Designing a minibinder for the helicase sgs1

The target is ATP-dependent DNA helicase sgs1 from Puccinia graminis f. sp. tritici.

Target sequence: MQCEVLSVQLQESFNQLFAQTYTKQTLFGPDDLFQKHHIDSIIGNLDGCTTLAQLRKLIGGQTIPGQLEGLLETVIAFREGPLAEDTRLEMEREKSEKEAALAKAQEEEDKQAHKHAVKIEAERLAKLQEEERRQIEMELRMKRKKVEDSWKAKQAAHMAMLVRLAGEDAEMRGVKSIHHGR

Starting binder: MKISKDEEKEFAKYLIEQLEILIPPLIFFIKDISKNPDDPDVNIESAKKTLENLIRLLVKALEMLIEVISKA

Predicted structure:
């Protein structure tokens, strides 16, 4: 609607320049040199179209001397009109809404990233605690085995001593009295 | 309808004038886009479309001229 007004104004501006530049009949028209995609690029980036350099970047260059100057004058005249004020306010509202939506999405993404980081850290700590517990259990098992082995060794030594003493007693008496059953 | 030899010469002259008219905007456009050859903000797609269209117009005019010359 407001963009349609600017579109017509841009076309009329270029058509006038074309007619001034080419006074003879040509095989081509103004719409061959300044096309709809050029107009769409200007309208879609109206806020960023304030200098000749910016306009040149938007349409990719110019084909006729004075093209950029005439088009920029048209954009500036449109921007300073009452229709442009309504368009500017609408664009500012849309920009603010998009910025708020992006901020909310970023905040939610940050919350999810934080929750994930907390979960990973908790899992890391749980693994470390499990490893520590396993080490303690291994150490305790090793200590029990040492005690058990030591106790078994003392029992074996005691039994060996009892067998030796019984054999020695039998030799002193000259009789194998330890075999009498008992 | 057949065209007289005089009419063929005038049409070829007209086509030559059209080529002379088309070349300056092509050269001007090429010079204009060459001022900032590596500018990342340039609408390259728009520049390609403009160049392609200028080339299309030039080729069309050349094809018409070649046809006139080959029949003379």
């Amino acid at each position: 609607m407001q963009c349609e007004v600017l579109s017509v104004q841009l076309q009329e501006s270029f058509n006038q320049l074309f007619a001034q530049t080419y006074t003879k009949q040509t095989l081509f028209g103004p719409d061959d040199l300044f096309q709809k995609h050029h107009i769409d690029s200007i309208i879609g980036n109206l806020d960023g179209c304030t200098t000749l350099a910016q306009l040149r970047k938007l349409i990719g260059g110019q084909t006729i001397p004075g093209q950029l100057e005439g088009l920029l004058e048209t954009v500036i005249a449109f921007r300073e009109g009452p229709l442009a004020e309504d368009t500017r306010l609408e664009m500012e509202r849309e920009k603010s809404e998009k910025e708020a939506a992006l901020a909310k999405a970023q905040e939610e993404e940050d919350k999810q990233a934080h929750k994930h980081a907390v979960k990973i850290e908790a899992e890391r700590l749980a693994k470390l605690q499990e490893e520590e517990r396993r080490q303690i259990e291994m150490e305790l098992r090793m200590k029990r085995k040492k005690v058990e082995d030591s106790w078994k060794a003392k029992q074996a030594a005691h039994m060996a001593m009892l067998v030796r003493l019984a054999g020695e007693d039998a030799e002193m008496r000259g009789v194998k009295s330890i075999h009498h059953g008992r | 309808m057949k065209i007289s030899k005089d009419e063929e010469k005038e049409f070829a002259k007209y086509l030559i004038e059209q080529l002379e008219i088309l070349i300056p905007p092509l050269i001007f456009f090429i010079k204009d886009i060459s001022k900032n050859p590596d500018d990342p903000d340039v609408n390259i797609e728009s520049a390609k479309k403009t160049l392609e269209n200028l080339i299309r117009l030039l080729v069309k005019a050349l094809e018409m001229l070649i046809e006139v010359i080959s029949k003379a």

No experiment stands behind these structures or binding outcomes; all are computed predictions.

Design 1. Here S46→N, in the binder's second helix, raises predicted binding. Serine touches target I59 and hydrogen-bonds to its backbone. The longer asparagine hydrogen-bonds to target H37, S41 and the L58 backbone while resting against H38 and I59. Its amide apparently bridges two stretches of the target. This becomes the working design.

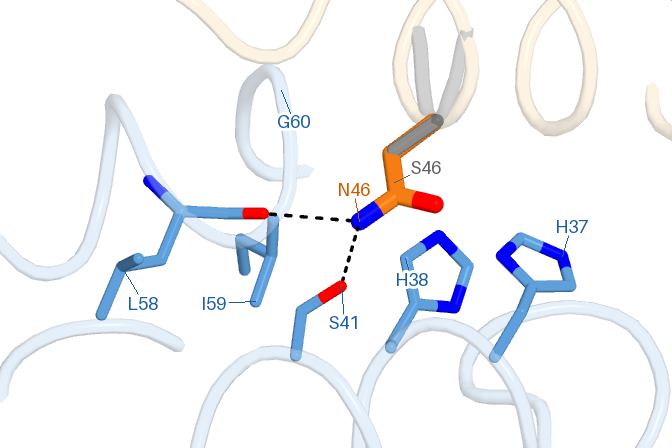
S46→N near target H37, H38, S41, L58 and I59, with the old side chain gray, the new one orange and target residues blue. The close-ups each come from a single predicted structure, whose polar contacts are dashed; the text counts only contacts that most of the models share.

Design 2. The interaction made by the L22→Y, F28→D, A47→S and L57→F variant is predicted to be far weaker than the working design's. Binder F28 lies against the target's Q62–P65 loop, where aspartate finds no lasting contact. The other replacements keep their partners, so losing the ring is the likeliest cause, though it is not isolated.

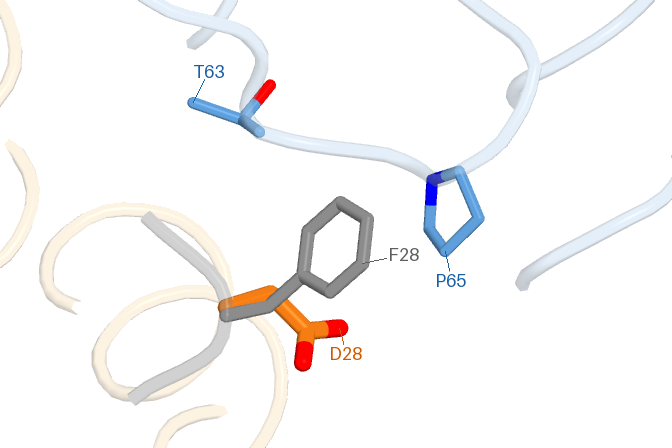
F28→D near target T63 and P65, with the old binder overlaid on the new pose.

Design 3. Consider L15→Q, which tends to leave predicted binding alone. This first-helix leucine has no stable target contact, and glutamine only grazes target L27. The working design keeps leucine.

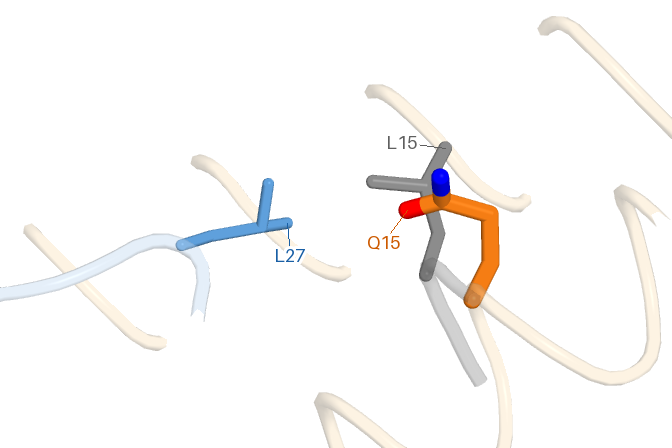
L15→Q beside target L27.

Design 4. Per the model, binding after Q18→L, F28→S and K49→H moves sharply downward. Binder Q18 normally hydrogen-bonds to the backbone of target Q25 and L27, which a leucine side chain cannot do. Serine removes the ring at binder position 28, and K49 had rested on target H37. No reliable pose emerges, so the damage cannot be apportioned.

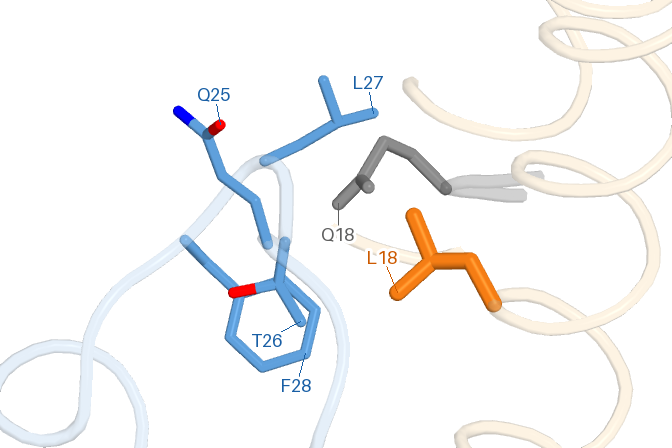
Q18→L with target Q25, T26, L27 and F28.

Design 5. Predicted consequence of Y14→N, F28→H, I33→M and R56→I: weakened binding. Binder position 14 loses target L27, and the smaller, more polar H28 retains only P65 of its loop partners. Binder R56 gives up its salt bridge to target D32, while position 33 stays marginal. Reduced aromatic packing may contribute, and the set is dropped.

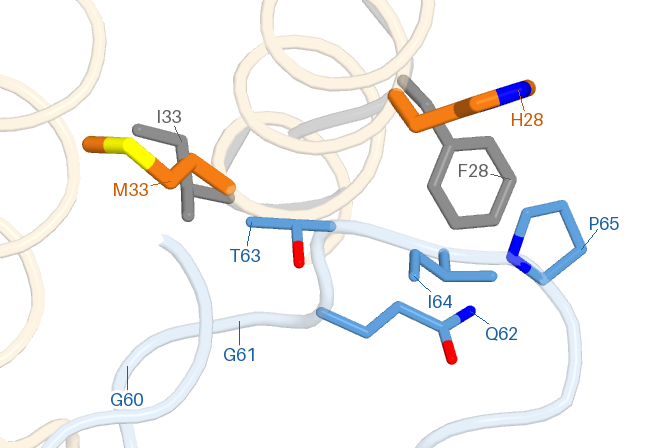
F28→H and I33→M along the target's G60–P65 loop.

Design 6. Here P25→I improves predicted binding. Proline, in the binder's first helix, touches target T63, whereas isoleucine reaches target Y22, F28 and L33. Covering this hydrophobic patch probably outweighs a lost salt bridge between binder D41 and target K57, and removing proline may also steady the helix. I25 joins the working design.

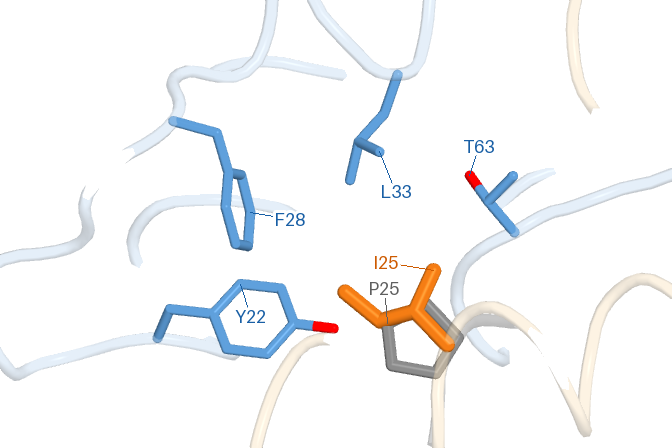
P25→I among target Y22, F28, L33 and T63.

Design 7. The interaction made by the K35→E variant keeps about the predicted strength of the working design. Binder K35 sits near the similarly charged target R56, so reversing its charge might seem helpful. Yet glutamate merely brushes the arginine and forms no salt bridge. Lysine stays.

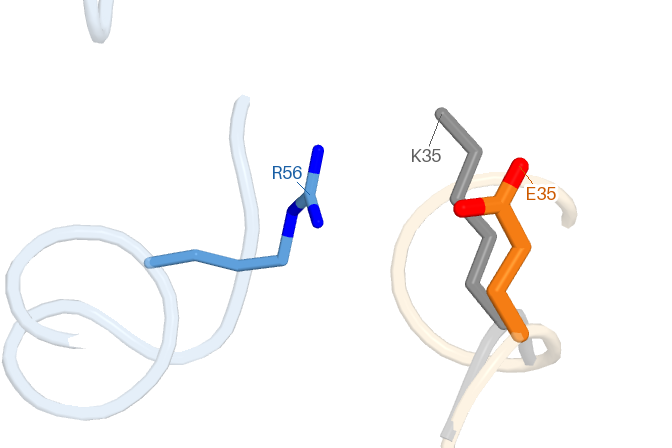
K35→E beside target R56.

Design 8. Consider I25→V, F28→Y, L54→Q and R56→M, which together tend to worsen predicted binding. The shorter valine keeps target Y22 but loses target F28 and L33, plausibly undoing the benefit of isoleucine. Tyrosine preserves the loop packing and hydrogen-bonds to target Q62, although binder D32 loses a bond to that residue. Q54 remains peripheral, and M56 cannot pair with target D32. None is retained.

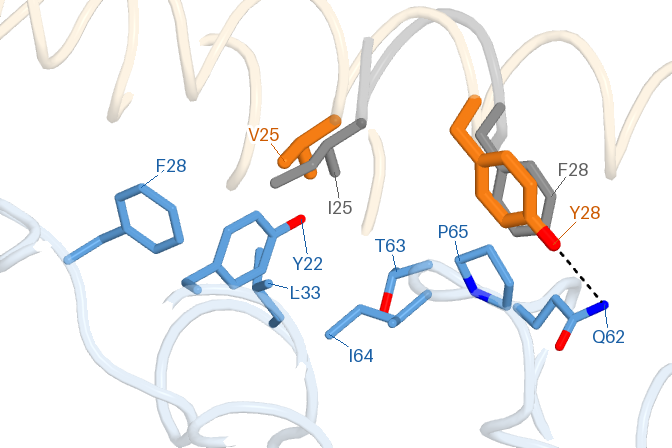
F28→Y and I25→V near target Y22, F28, L33 and Q62–P65.

Design 9. Per the model, binding after Y14→W, F28→Y and R56→L moves neither up nor down. Tryptophan rests on target T26 and L27, shifting a backbone hydrogen bond from L27 to Q25, which binder Q18 releases. Y28 again covers the loop, and the salt bridge to target D32 again disappears. Both changes thus seem tolerable, pointing toward V25 or Q54 in design 8, unless tryptophan compensates here. The working design stands.

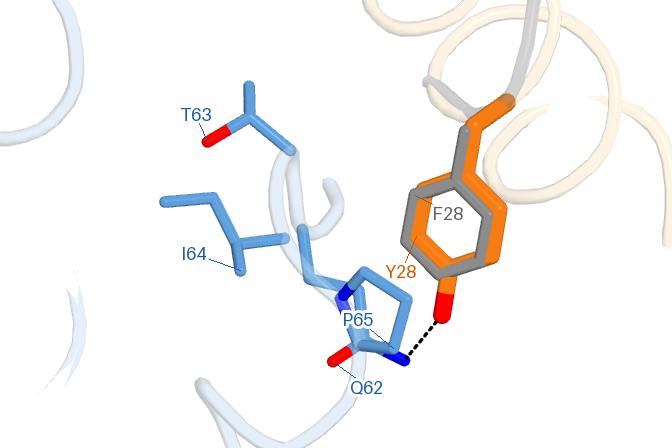
F28→Y against target Q62, T63, I64 and P65.

Design 10. Predicted consequence of A47→S: preserved binding. This second-helix position touches target G60 either way, and serine adds a hydrogen bond to its backbone. That bond may only repay the cost of taking a hydroxyl out of water. Alanine stays.

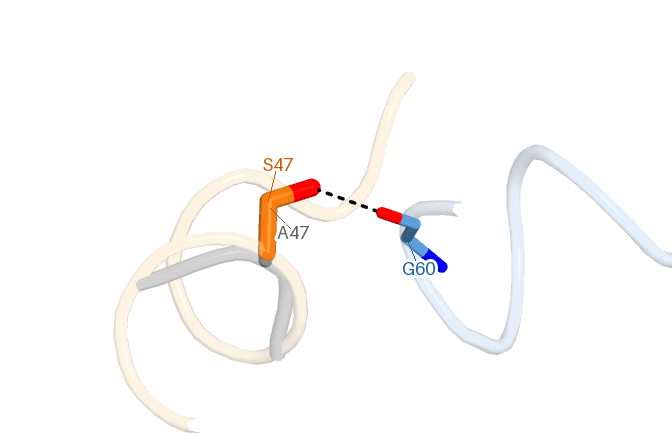
A47→S beside target G60.

Design 11. Here D32→L greatly lowers predicted binding. The first-helix aspartate forms a salt bridge with target R56 and hydrogen-bonds to both the side chain and backbone of Q62. Leucine makes none of these bonds and settles against target G60, while binder I25 loses target Y22 and F28. A bulky nonpolar group here may displace the helix, and it is not kept.

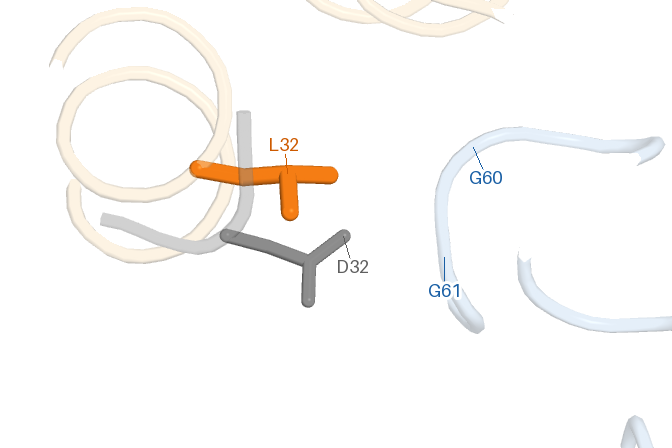
D32→L near target G60 and G61, with the old binder overlaid on the new pose.

Design 12. The interaction made by the L22→I, F29→L and D32→T variant loses predicted strength against the working design. I22 still touches target F28, and L29 stays on the G61–T63 stretch. Threonine keeps the bond to the target's Q62 backbone but loses the R56 salt bridge. That loss or the smaller side chain at 29 could matter; neither is isolated.

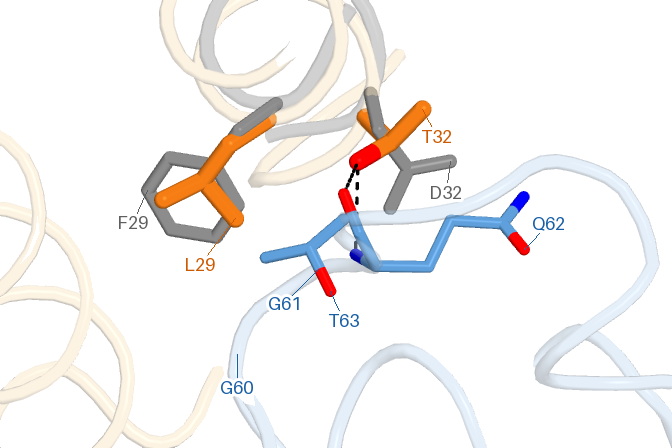
F29→L and D32→T along target G60–T63, with the old binder overlaid on the new pose.

Design 13. Consider D32→P, which tends to leave predicted binding unchanged. Proline gives up the aspartate's bonds and only skims target R56. Meanwhile binder I25 gains target T63, and binder D41 regains its salt bridge with target K57. These shifts may compensate, so lost polar bonds alone cannot explain design 11. Aspartate remains.

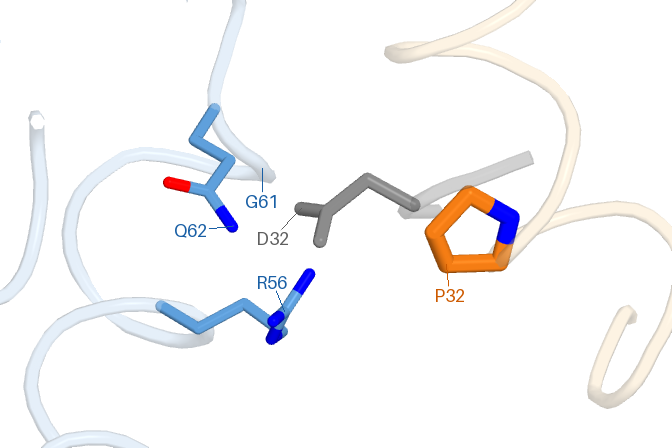
D32→P near target R56, G61 and Q62.

Design 14. Per the model, binding after D39→F stays about level. The binder's loop loses a salt bridge to target K57, and phenylalanine finds no partner. This charge pair apparently contributes little, though the working design retains it.

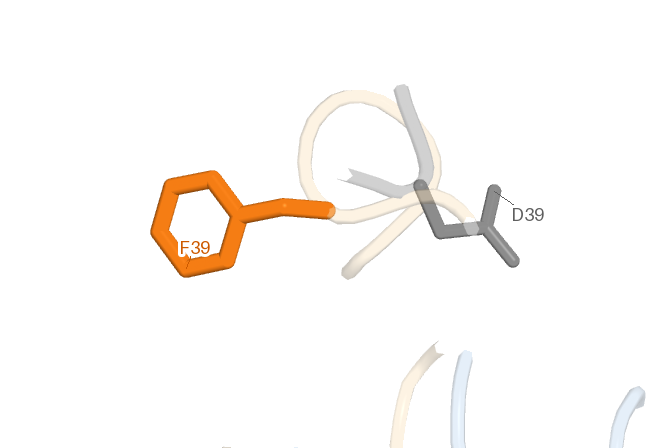
D39→F, with the old binder overlaid on the new pose and no target residue close enough to draw.

Design 15. Predicted consequence of Q18→N, I21→L and N36→I: strengthened binding. Asparagine keeps the bond to the target's L27 backbone but loses that to Q25, and L21 still meets target Y22 and F28. In the binder's loop, I36 packs against target R56 and G60, where N36 had no lasting contact. This added packing is a plausible but untested explanation. All three enter the working design.

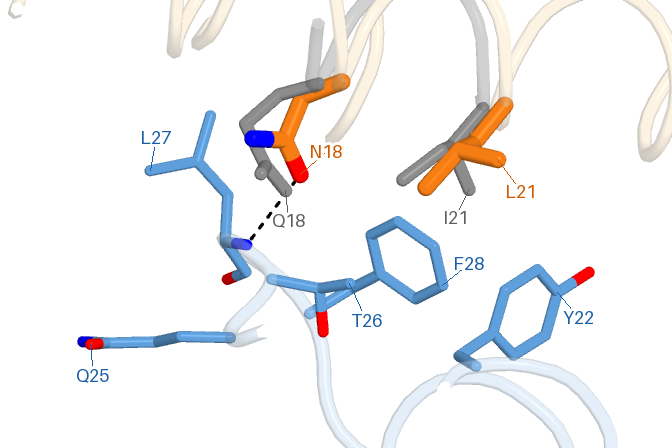
Q18→N and I21→L near target Y22 and Q25–F28.

Design 16. Here M1→S, P24→E, V42→A and A47→S raise predicted binding. Binder positions 1 and 24 make no steady target contact before or after, and A42 still touches target K57. S47 bonds to the target's G60 backbone, as it did without benefit in design 10. The contacts therefore do not explain the gain, although replacing a helical proline might help the fold. All four are kept.

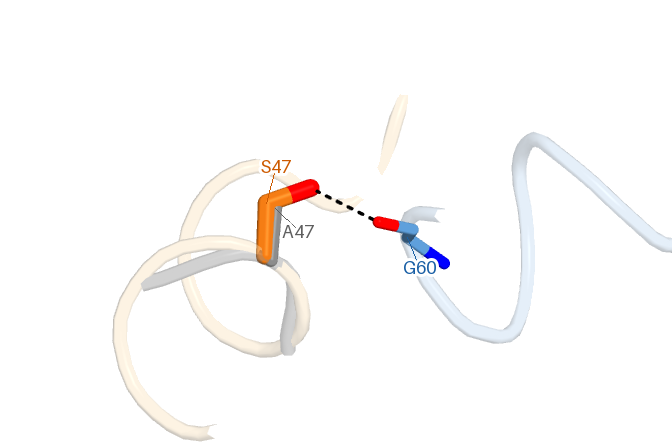
A47→S next to target G60.

Design 16 is the best overall, with a confidently modelled interface and far better predicted binding than the start.

Final binder: SKISKDEEKEFAKYLIENLELLIEILIFFIKDISKIPDDPDANIENSKKTLENLIRLLVKALEMLIEVISKA

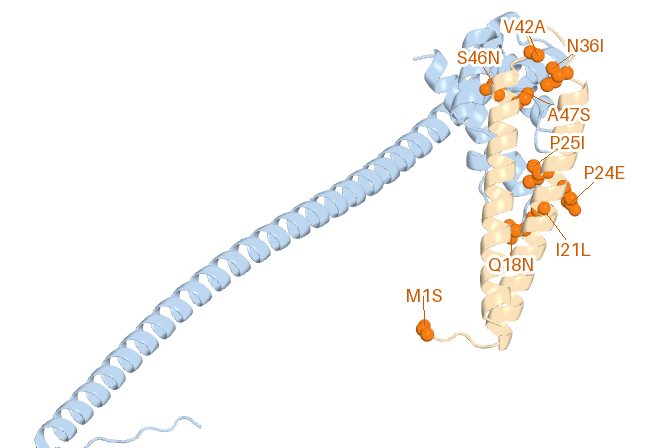
The final complex, with the target pale blue, the binder pale orange and side chains that differ from the start as orange spheres.

The predictions favor a first helix with hydrophobic side chains at 21, 22 and 25 covering the target's Y22, F28 and L33 patch, with isoleucine preferred at 25. They favor phenylalanine, or perhaps tyrosine, at binder position 28 against the target's Q62–P65 loop. Near target L27, the better designs keep an aromatic residue at 14 and an amide at 18.

Polar contacts complete the modelled interface: binder N46 bridges target H37, S41 and L58, and binder D32 engages target R56 and Q62, though proline is tolerated there. Binder I36 adds nonpolar contact with target R56 and G60.

The predictions argue against leucine at binder position 32 and, on evidence from combined replacements, against small or polar substitutes for the ring at 28 or a shorter side chain at 25. Changing the charge at 35 or 39 makes little predicted difference.